The target is the ATP-dependent Clp protease adapter protein ClpS.

Target sequence: MSQKTVHDQDNALLLETGNTKVAPPPRYQVLLLNDDYTPMDFVIVVLQQFFAMDLKKATQVMLHVHTRGCGVCGFYTREVAESKVAQVNEFSRIHQHPLLCTMKQA

Starting antibody Fv, with VH and VL each numbered sequentially: VH: QVQLVQSGAEVKKPGASVKVSCKAFGYTFTDFIIHWVRQAPGQGLEWVGWINPESGRTNYAQKFQGRVTMTRDTSISTAYMELSRLRSDDTAVYYCARTIDDPGLDGTFEYWGQGTMVTVSS VL: DIQMTQSPSSVSASVGDRVTIACRASQSSVGLANWYQQRPGKAPQLLIYATDDLASGVPSRFSGSGSGTDFTLTINSLQPEDFATYYCQQLYNDEFTFGGGTKLEIK

Co-folded model of the target and the binder:
């Protein structure tokens, strides 16, 4: 609890003191989880549409999810990560795939 | 340095099984996917399947479904490929290969074993 | 499943020549291709990965290019050690299909 009160003009110091310093917002990683039923082409569509990946990157992440069991799609503030997770899971449900998107604090 | 050392040549009769080993040196065995690739004499390369040594998950080429089993023993850093109900057209050199050190490139084979000749003849 | 058609199946060339080897995927959305070199009696060696990235220790006379279904390996100024068989490999879908190979012979 050695955190101190800070002012706007001391932004670097503000980031290092407790109640008087503001830590950067925590980042959350958004993950896709592998399953044995979702087509790989669908995973690529999800990565391109919701995570702005080009085909080369999306293919690499899809393969990583498939071989490793899960893969990171990006890092976001909590609110953005929650929105991404909700959008991907709804998109998967509408297209009748079990693909699961989740998040955790980085 | 990374090295994959495979078991020695095998001669088998049709209908038998063969189990080829691939021992890994010089890296953390569970961090990388192991692929198996075969090559019949005078022919091209044919992908057989992969195993993730961390989880034990596998995936096999359709042609080999039901005849191939890939396993590993993490305590001795060794991957195995077993092929059953052998026929003469299974005669080939069988290679193990480790993926490149880039997690997005699990389909890129950077290090290869020396190969194991499996001959199937009556 | 994706088929990789590699051409030519063989080529005869002289030291110093420029050689181009083509590989075509059967589906229009292949994302990545790799290239491997294999000398007689030896295991393949990675040459090019992710379509256009040189593997460690590979001379700059080798280059890769392509997109969609069409991929190319180019060897500038052939050296004696380049006479080998070359295989393309696709990385799209969970079938890592190789092309049929191109044998590069000295002449």
């Amino acid at each position: 609890m050695s955190q101190k009160t800070v002012h706007d003009q001391d932004n670097a110091l503000l980031l290092e003191t407790g109640n008087t310093k503001v830590a950067p917002p925590p980042r959350y990683q958004v993950l896709l989880l592998n399953d044995d039923y979702t087509p790989m082409d669908f995973v690529i569509v999800v990565l391109q549409q919701f995570f702005a990946m080009d085909l080369k990157k999306a293919t690499q992440v899809m393969l990583h999810v498939h071989t490793r069991g899960c893969g990171v799609c990006g890092f976001y503030t909590r609110e953005v990560a929650e929105s991404k997770v909700a959008q991907v899971n709804e998109f998967s449900r509408i297209h009748q795939h079990p693909l699961l998107c989740t998040m955790k604090q980085a | 340095q990374v090295q994959l050392v495979q078991s020695g040549a095998e001669v088998k009769k049709p209908g038998a099984s063969v189990k080829v080993s691939c021992k890994a040196f010089g890296y953390t065995f569970t961090d990388f996917i192991i692929h198996w690739v075969r090559q019949a004499p005078g022919q091209g390369l044919e992908w057989v399947g992969w195993i993730n040594p961390e989880s034990g998950r596998t995936n096999y080429a359709q042609k080999f479904q039901g005849r191939v089993t890939m396993t590993r023993d993490t305590s001795i850093s060794t991957a195995y490929m077993e092929l059953s109900r052998l026929r003469s057209d299974d005669t080939a050199v069988y290679y193990c290969a480790r993926t490149i050190d880039d997690p997005g490139l699990d389909g890129t084979f950077e290090y290869w074993g020396q190969g194991t000749m499996v001959t199937v003849s009556s | 499943d994706i088929q990789m058609t590699q051409s030519p199946s063989s080529v005869s060339a002289s030291v110093g020549d420029r050689v181009t080897i083509a590989c075509r995927a059967s589906q229009s959305s292949v994302g990545l291709a790799n290239w491997y070199q294999q000398r007689p009696g030896k295991a393949p060696q990675l040459l090019i990965y992710a379509t256009d990235d040189l593997a460690s220790g590979v001379p700059s006379r080798f280059s890769g290019s392509g997109s969609g279904t069409d991929f190319t390996l180019t060897i500038n100024s052939l050296q004696p050690e380049d006479f080998a068989t070359y295989y393309c490999q696709q990385l799209y879908n969970d079938e890592f299909t190789f092309g049929g190979g191109t044998k590069l012979e000295i002449k």

Every structure described here is a computed model of the antibody with ClpS, and every binding outcome is a prediction rather than a measurement.

What happens when VH D106R is made in the starting design, the first reference?

Predicted binding is far weaker. In the reference, VH Asp106 of CDR-H3 rests against ClpS Thr67, hydrogen-bonds to it and forms a salt bridge with ClpS Arg68. The mutant cannot be placed reliably, but a long, positive side chain facing the target's arginine is a likely source of trouble.

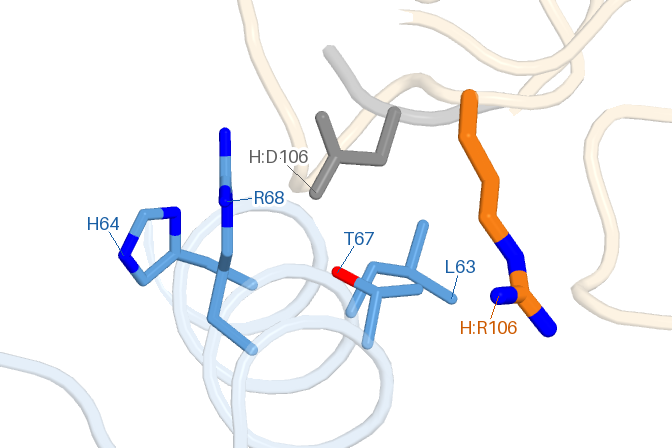
VH D106R, with the old side chain in gray, the new one in orange and ClpS Leu63, His64, Thr67 and Arg68 in blue. Throughout, dashed lines are the polar contacts of just the one model drawn; the text counts only contacts that most of the models share.

How does lysine fare at the same position, in VH D106K?

This mutant also ranks far worse, and its pose is uncertain. Lysine can neither accept a hydrogen bond from ClpS Thr67 through its side chain nor pair with ClpS Arg68, which suggests that the site needs what aspartate offers.

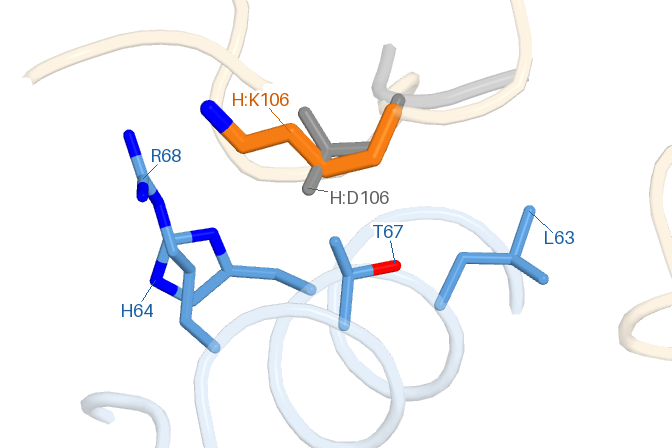
VH D106K beside ClpS Leu63, His64, Thr67 and Arg68.

What does VH I33W do in CDR-H1?

It is expected to hurt, so isoleucine stays. Both side chains lie against ClpS Thr67 and Arg68, but with tryptophan the antibody shifts. VH Pro103 gains packing against ClpS His64, while VH Asp31 loses its backbone hydrogen bond to ClpS Arg68 and VH Trp50 comes away from ClpS His66 and Thr67. The larger ring seems to fit only at its neighbors' expense.

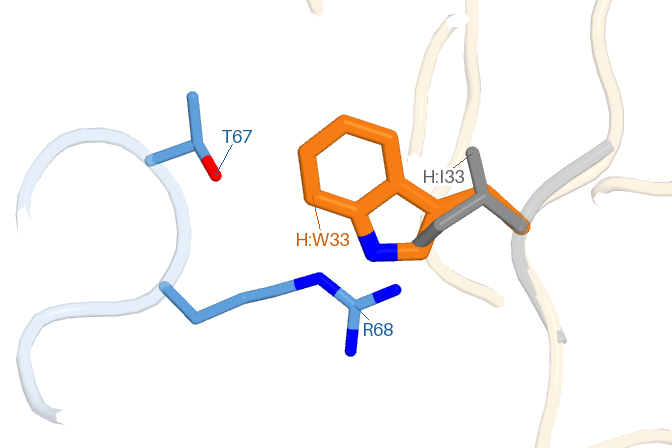
VH I33W near ClpS Thr67 and Arg68, with the old binder laid onto the new pose.

How does VH N52L, in CDR-H2, compare with the reference?

It ranks about the same and is not kept. VH Asn52 hydrogen-bonds to the backbone of ClpS Thr67, whereas leucine leans on ClpS Arg68 in a shifted pose. VH Arg57 takes over the bond to that backbone but gives up its salt bridge with ClpS Asp36. VL Val30 reaches ClpS Leu63, while VH Ile33 and VH Trp50 lose touch with ClpS Thr67 and His66, respectively. The gains and losses appear to cancel.

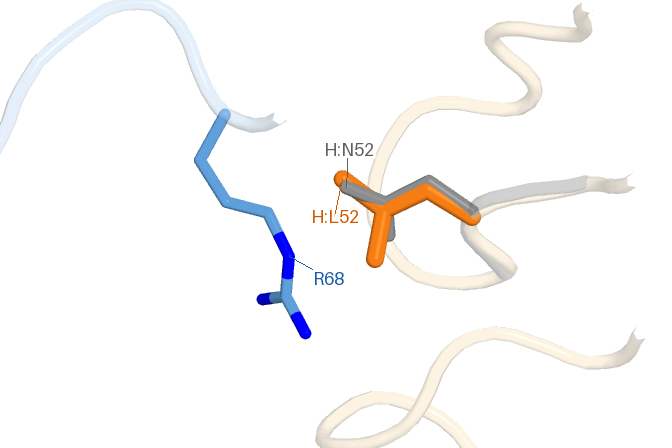
VH N52L near ClpS Arg68, with the old binder laid onto the new pose.

What comes of adding a hydroxyl with VL F96Y?

Predicted affinity is lower. VL Phe96 in CDR-L3 sits against ClpS Leu63, a hydrophobic helix residue. Modeling gives the mutant no dependable pose, so the cause is uncertain, though a polar group may be costly to bury beside leucine. Phenylalanine remains.

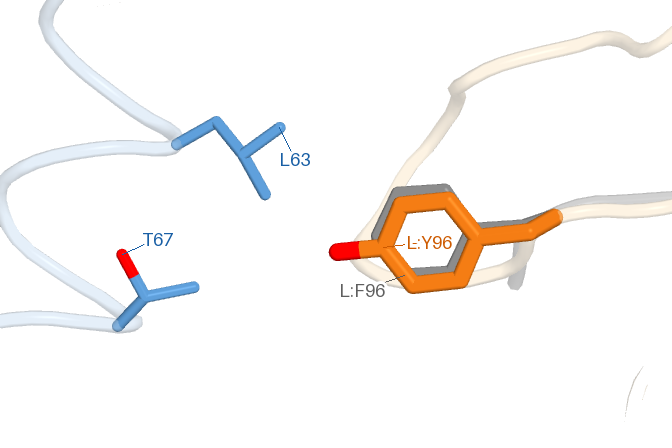
VL F96Y with ClpS Leu63 and Thr67.

What if CDR-H2 receives an acidic residue, through VH N52E?

The mutant ranks worse and is set aside. Glutamate lacks the amide with which asparagine bonds to the ClpS Thr67 backbone, and its own contacts cannot be assigned with confidence. Since leucine gives up that bond without a net penalty, the added negative charge is the more plausible cause.

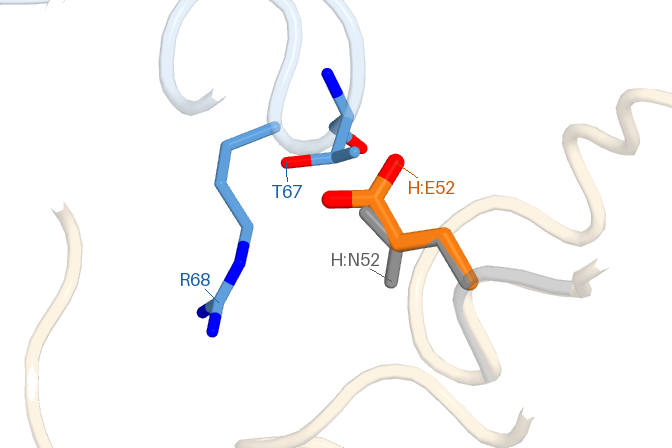
VH N52E near ClpS Thr67 and Arg68, with the mutant laid onto the reference pose.

How does an aromatic ring do in CDR-H3, as VH D106Y?

Predicted binding is much weaker, and no trustworthy pose emerges. Tyrosine is neutral, so repulsion cannot explain all the results at this position. More likely, the short aspartate is particularly suited to engaging ClpS Thr67 and Arg68 together. The starting design is still the reference.

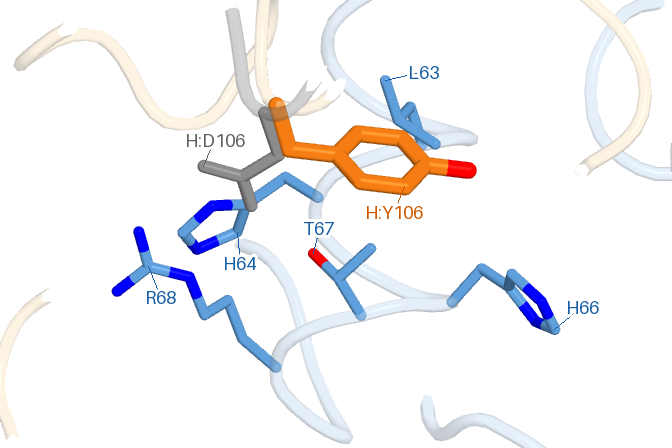
VH D106Y among ClpS Leu63, His64, His66, Thr67 and Arg68, with the mutant laid onto the reference pose.

What is the effect of VL D94Q in CDR-L3?

Predicted binding is stronger, and this mutant becomes the reference. Glutamine does what aspartate did, lying against ClpS Met40 and His66 and hydrogen-bonding to the histidine, so the contacts do not explain the gain. One possibility is that a neutral amide is easier to bury beside methionine than a charged carboxylate.

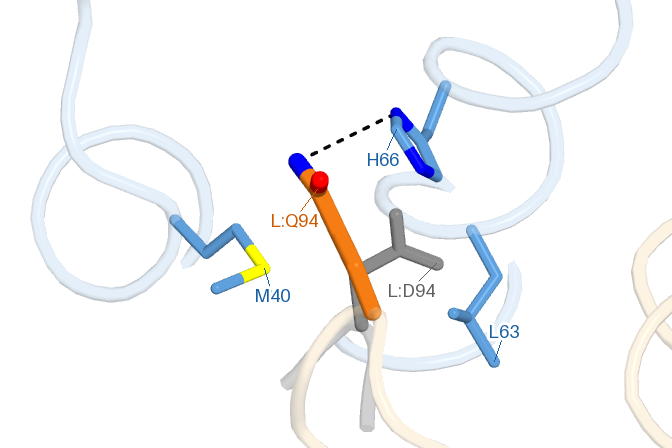
VL D94Q beside ClpS Met40, Leu63 and His66.

And if that amide is shortened, with VL Q94N?

Predicted affinity is essentially unchanged, and glutamine stays. Asparagine keeps the hydrogen bond and packing with ClpS His66 but no longer rests on ClpS Met40. The similar showing of the two amides fits the idea that removing the charge matters more than their length.

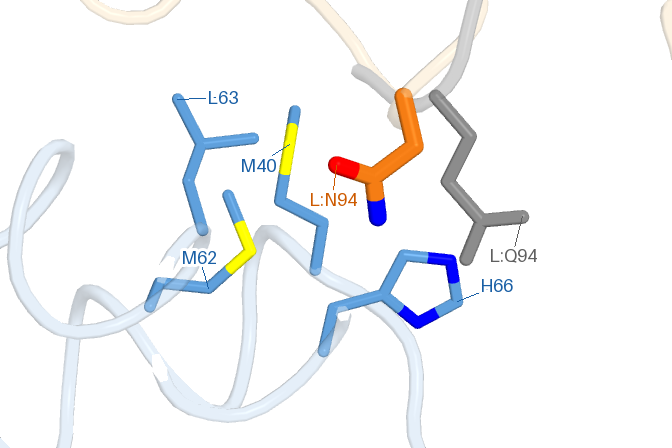
VL Q94N with ClpS Met40, Met62, Leu63 and His66.

What follows from VH W50T in CDR-H2?

It ranks far worse than the reference. The broad ring of VH Trp50 covers ClpS His66 and Thr67, while threonine makes no lasting contact with the target. The hydrogen bonds from VH Asn52 and VH Arg57 to that stretch of ClpS backbone also disappear, as does the packing of VL Tyr92 against ClpS Asp41. Tryptophan, which is retained, probably both supplies surface and holds its neighbors in position.

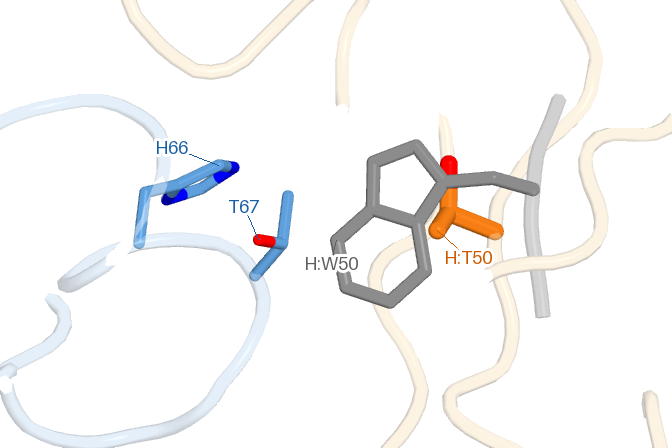
VH W50T facing ClpS His66 and Thr67.

Where does VL N93Y rank?

It comes out about level and is not carried forward. VL Asn93 in CDR-L3 only grazes ClpS Met40. Tyrosine lies against ClpS Met40 and Asp41 and hydrogen-bonds to the aspartate's backbone and side chain. However, VL Tyr92 loses its packing with ClpS Asp41, and VL Gln94 its packing with ClpS Met40, so the new ring may largely be taking over its neighbors' work.

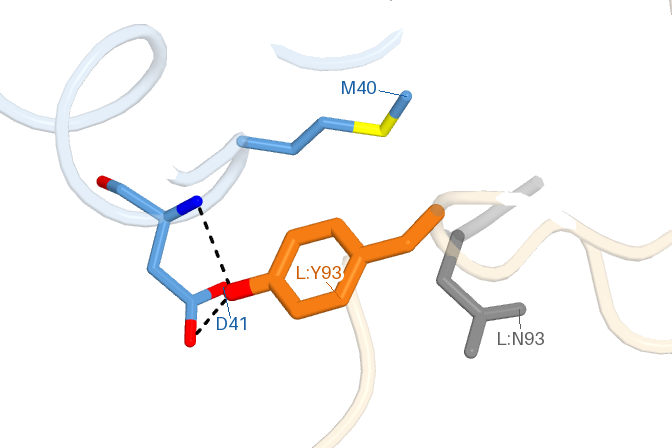
VL N93Y beside ClpS Met40 and Asp41.

What about removing that side chain, with VL N93G?

This is expected neither to help nor to hurt, and asparagine remains. Glycine just brushes ClpS Met40 and Met62, much as asparagine brushes the former. With a large ring and no side chain ranking alike, VL position 93 appears to contribute little.

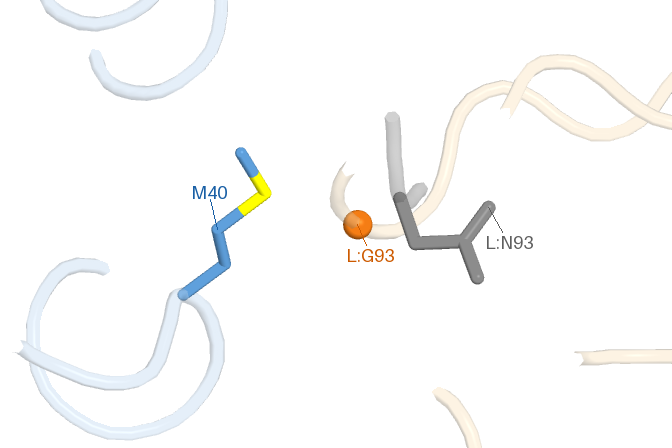
VL N93G next to ClpS Met40.

Does VH R57H change the prediction?

Hardly, as the mutant ranks about the same. In the current reference, VH Arg57 of CDR-H2 hydrogen-bonds to the backbone of ClpS His66, while histidine finds no steady partner on the target. That bond seems dispensable, perhaps because water can replace it. The reference keeps arginine.

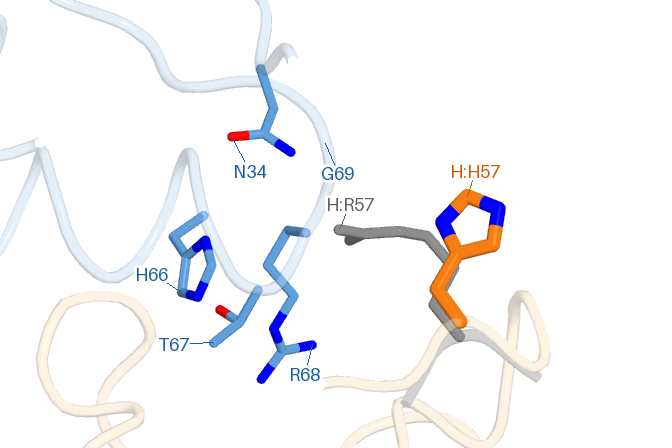
VH R57H with ClpS Asn34, His66, Thr67, Arg68 and Gly69.

What does VH G104Y do in CDR-H3?

Predicted affinity is higher, making this mutant the new reference. Glycine scarcely meets ClpS Gln60 and His64, whereas tyrosine settles against Gln60, Val61 and His64 along one face of the target helix. Elsewhere, VL Val30 gains packing with ClpS Ile44 and Thr59 and a backbone hydrogen bond to the threonine, while VL Tyr92 stops resting on ClpS Asp41. The ring probably helps by covering helix surface that glycine leaves open.

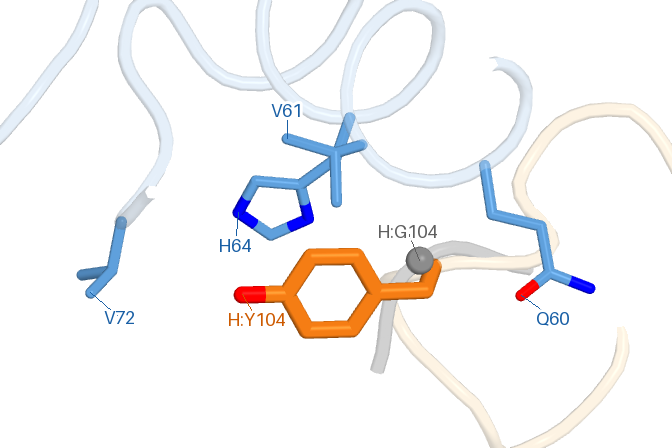
VH G104Y beside ClpS Gln60, Val61, His64 and Val72.

How does VL L91V fare in CDR-L3?

The substitution is expected to hurt, so leucine stays. Both residues touch ClpS Met40, and the contacts alone do not account for the difference. Valine is shorter and branches closer to the backbone, so it may fit the methionine less snugly.

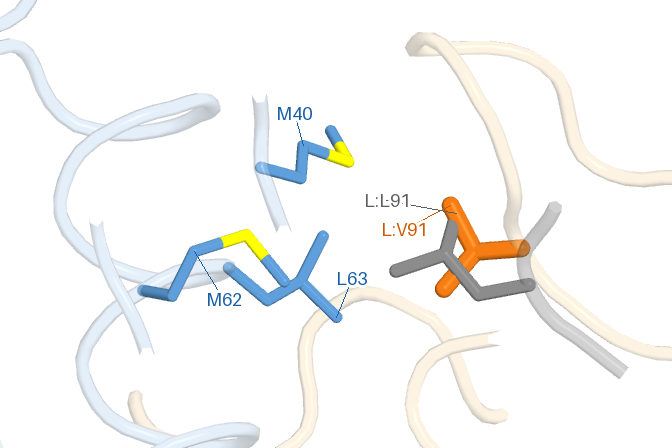
VL L91V with ClpS Met40, Met62 and Leu63.

What happens when an amide gives way to a ring in VL Q94Y?

The mutant ranks better and takes over as the reference. Glutamine lies against ClpS Met40 and His66. Tyrosine keeps those contacts, extends to ClpS Pro39 and Met62, and hydrogen-bonds to the backbone of ClpS Thr38 and Met40. VL Val30 also gains contact with ClpS Met40, though it loses its backbone bond to ClpS Thr59. A neutral ring with a polar tip seems well matched to a site where hydrophobic side chains adjoin accessible loop backbone.

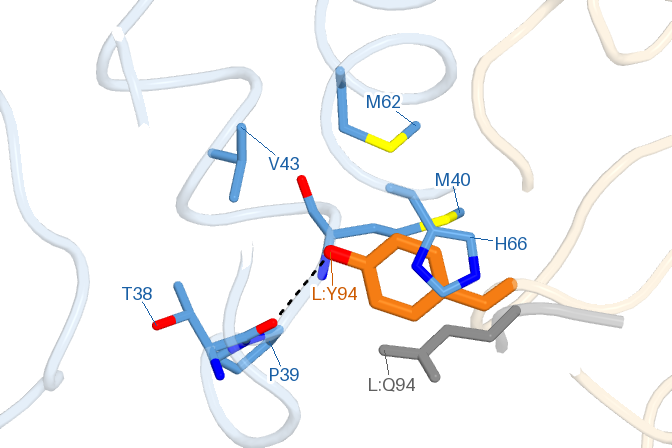
VL Q94Y among ClpS Thr38, Pro39, Met40, Val43, Met62 and His66.

What is the result of VH N52D?

Predicted binding is far weaker, and asparagine is retained. Aspartate trades the hydrogen bond to the ClpS Thr67 backbone for packing and a salt bridge with ClpS Arg68. That arginine also gains a salt bridge with VH Glu54 and a bond to the VH Thr30 backbone, but it loses its salt bridge with VH Asp106, which now bonds to ClpS His64. VL Tyr94 loses contact with ClpS Pro39 as well. The new acid may draw the arginine away from a more valuable partner, in keeping with glutamate also ranking worse here while neutral leucine is tolerated.

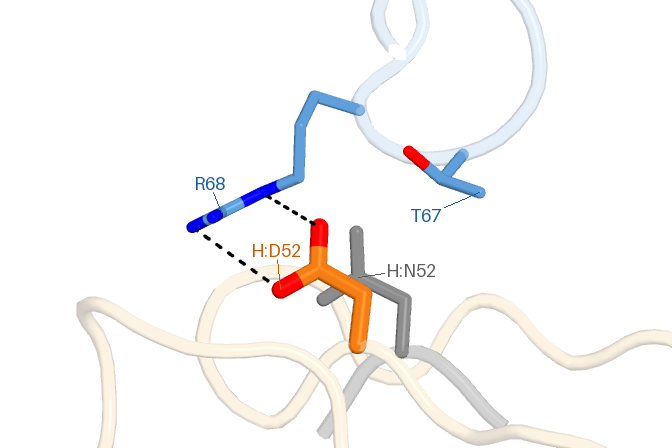
VH N52D facing ClpS Thr67 and Arg68.

How does VH P103I compare in CDR-H3?

Predicted binding holds about steady, so proline stays. Isoleucine preserves the backbone hydrogen bond to ClpS His64 and adds packing against it, while VL Tyr94 loses its bond to the ClpS Met40 backbone. These changes may offset each other, and a bond made through the main chain need not depend on a particular side chain.

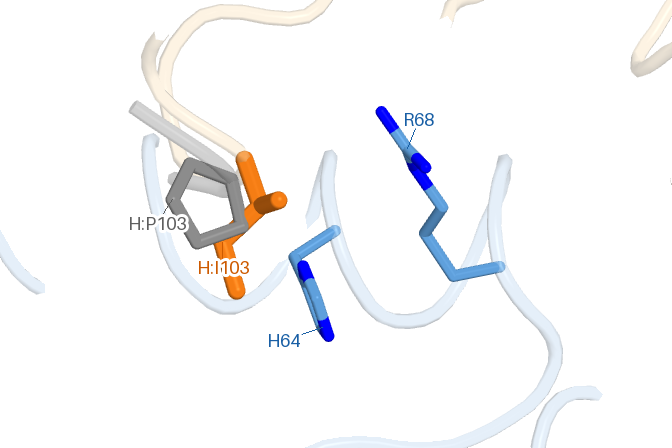
VH P103I beside ClpS His64 and Arg68.

Which design ranks best overall?

It is the one carrying VH G104Y + VL D94Y, with the VL position having passed through glutamine. It ranks far better than the starting design, and its interface is modeled with confidence.

Its sequence is: VH: QVQLVQSGAEVKKPGASVKVSCKAFGYTFTDFIIHWVRQAPGQGLEWVGWINPESGRTNYAQKFQGRVTMTRDTSISTAYMELSRLRSDDTAVYYCARTIDDPYLDGTFEYWGQGTMVTVSS VL: DIQMTQSPSSVSASVGDRVTIACRASQSSVGLANWYQQRPGKAPQLLIYATDDLASGVPSRFSGSGSGTDFTLTINSLQPEDFATYYCQQLYNYEFTFGGGTKLEIK

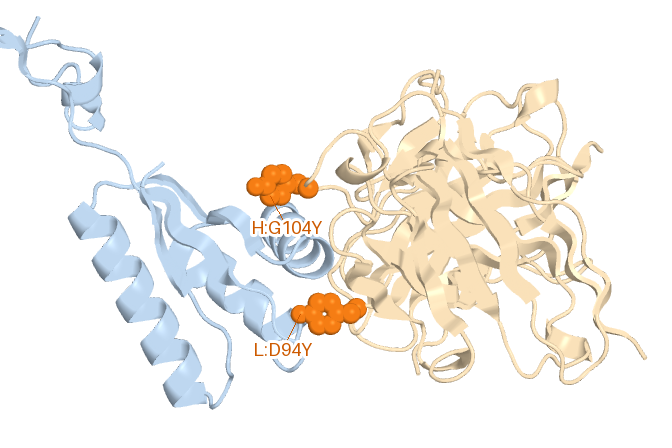
The whole final complex, with ClpS in pale blue, the antibody in pale orange and the side chains of VH G104Y + VL D94Y as orange spheres.

What does ClpS want from a binder?

The predictions favor a close fit around ClpS His66, Thr67 and Arg68, built from a short acid at VH 106, a broad tryptophan at VH 50, a moderately sized hydrophobic residue at VH 33 and a neutral residue at VH 52. They also favor tyrosine at VH 104, against the target helix from Gln60 to His64, and at VL 94, where it spans the target's Thr38 to Met40 loop and its helical Met62 and His66. Leucine at VL 91 and phenylalanine at VL 96 are the preferred partners for ClpS Met40 and Leu63, respectively. VH 57, VH 103 and VL 93 tolerate the substitutions tried.

The predictions count against positive or bulky residues at VH 106, acids at VH 52, aspartate at VL 94, tryptophan at VH 33, a hydroxyl on the ring at VL 96 and smaller side chains at VH 50 or VL 91. Added contacts are expected to help most when they cover unused target surface and leave the arrangement around ClpS Thr67 and Arg68 intact.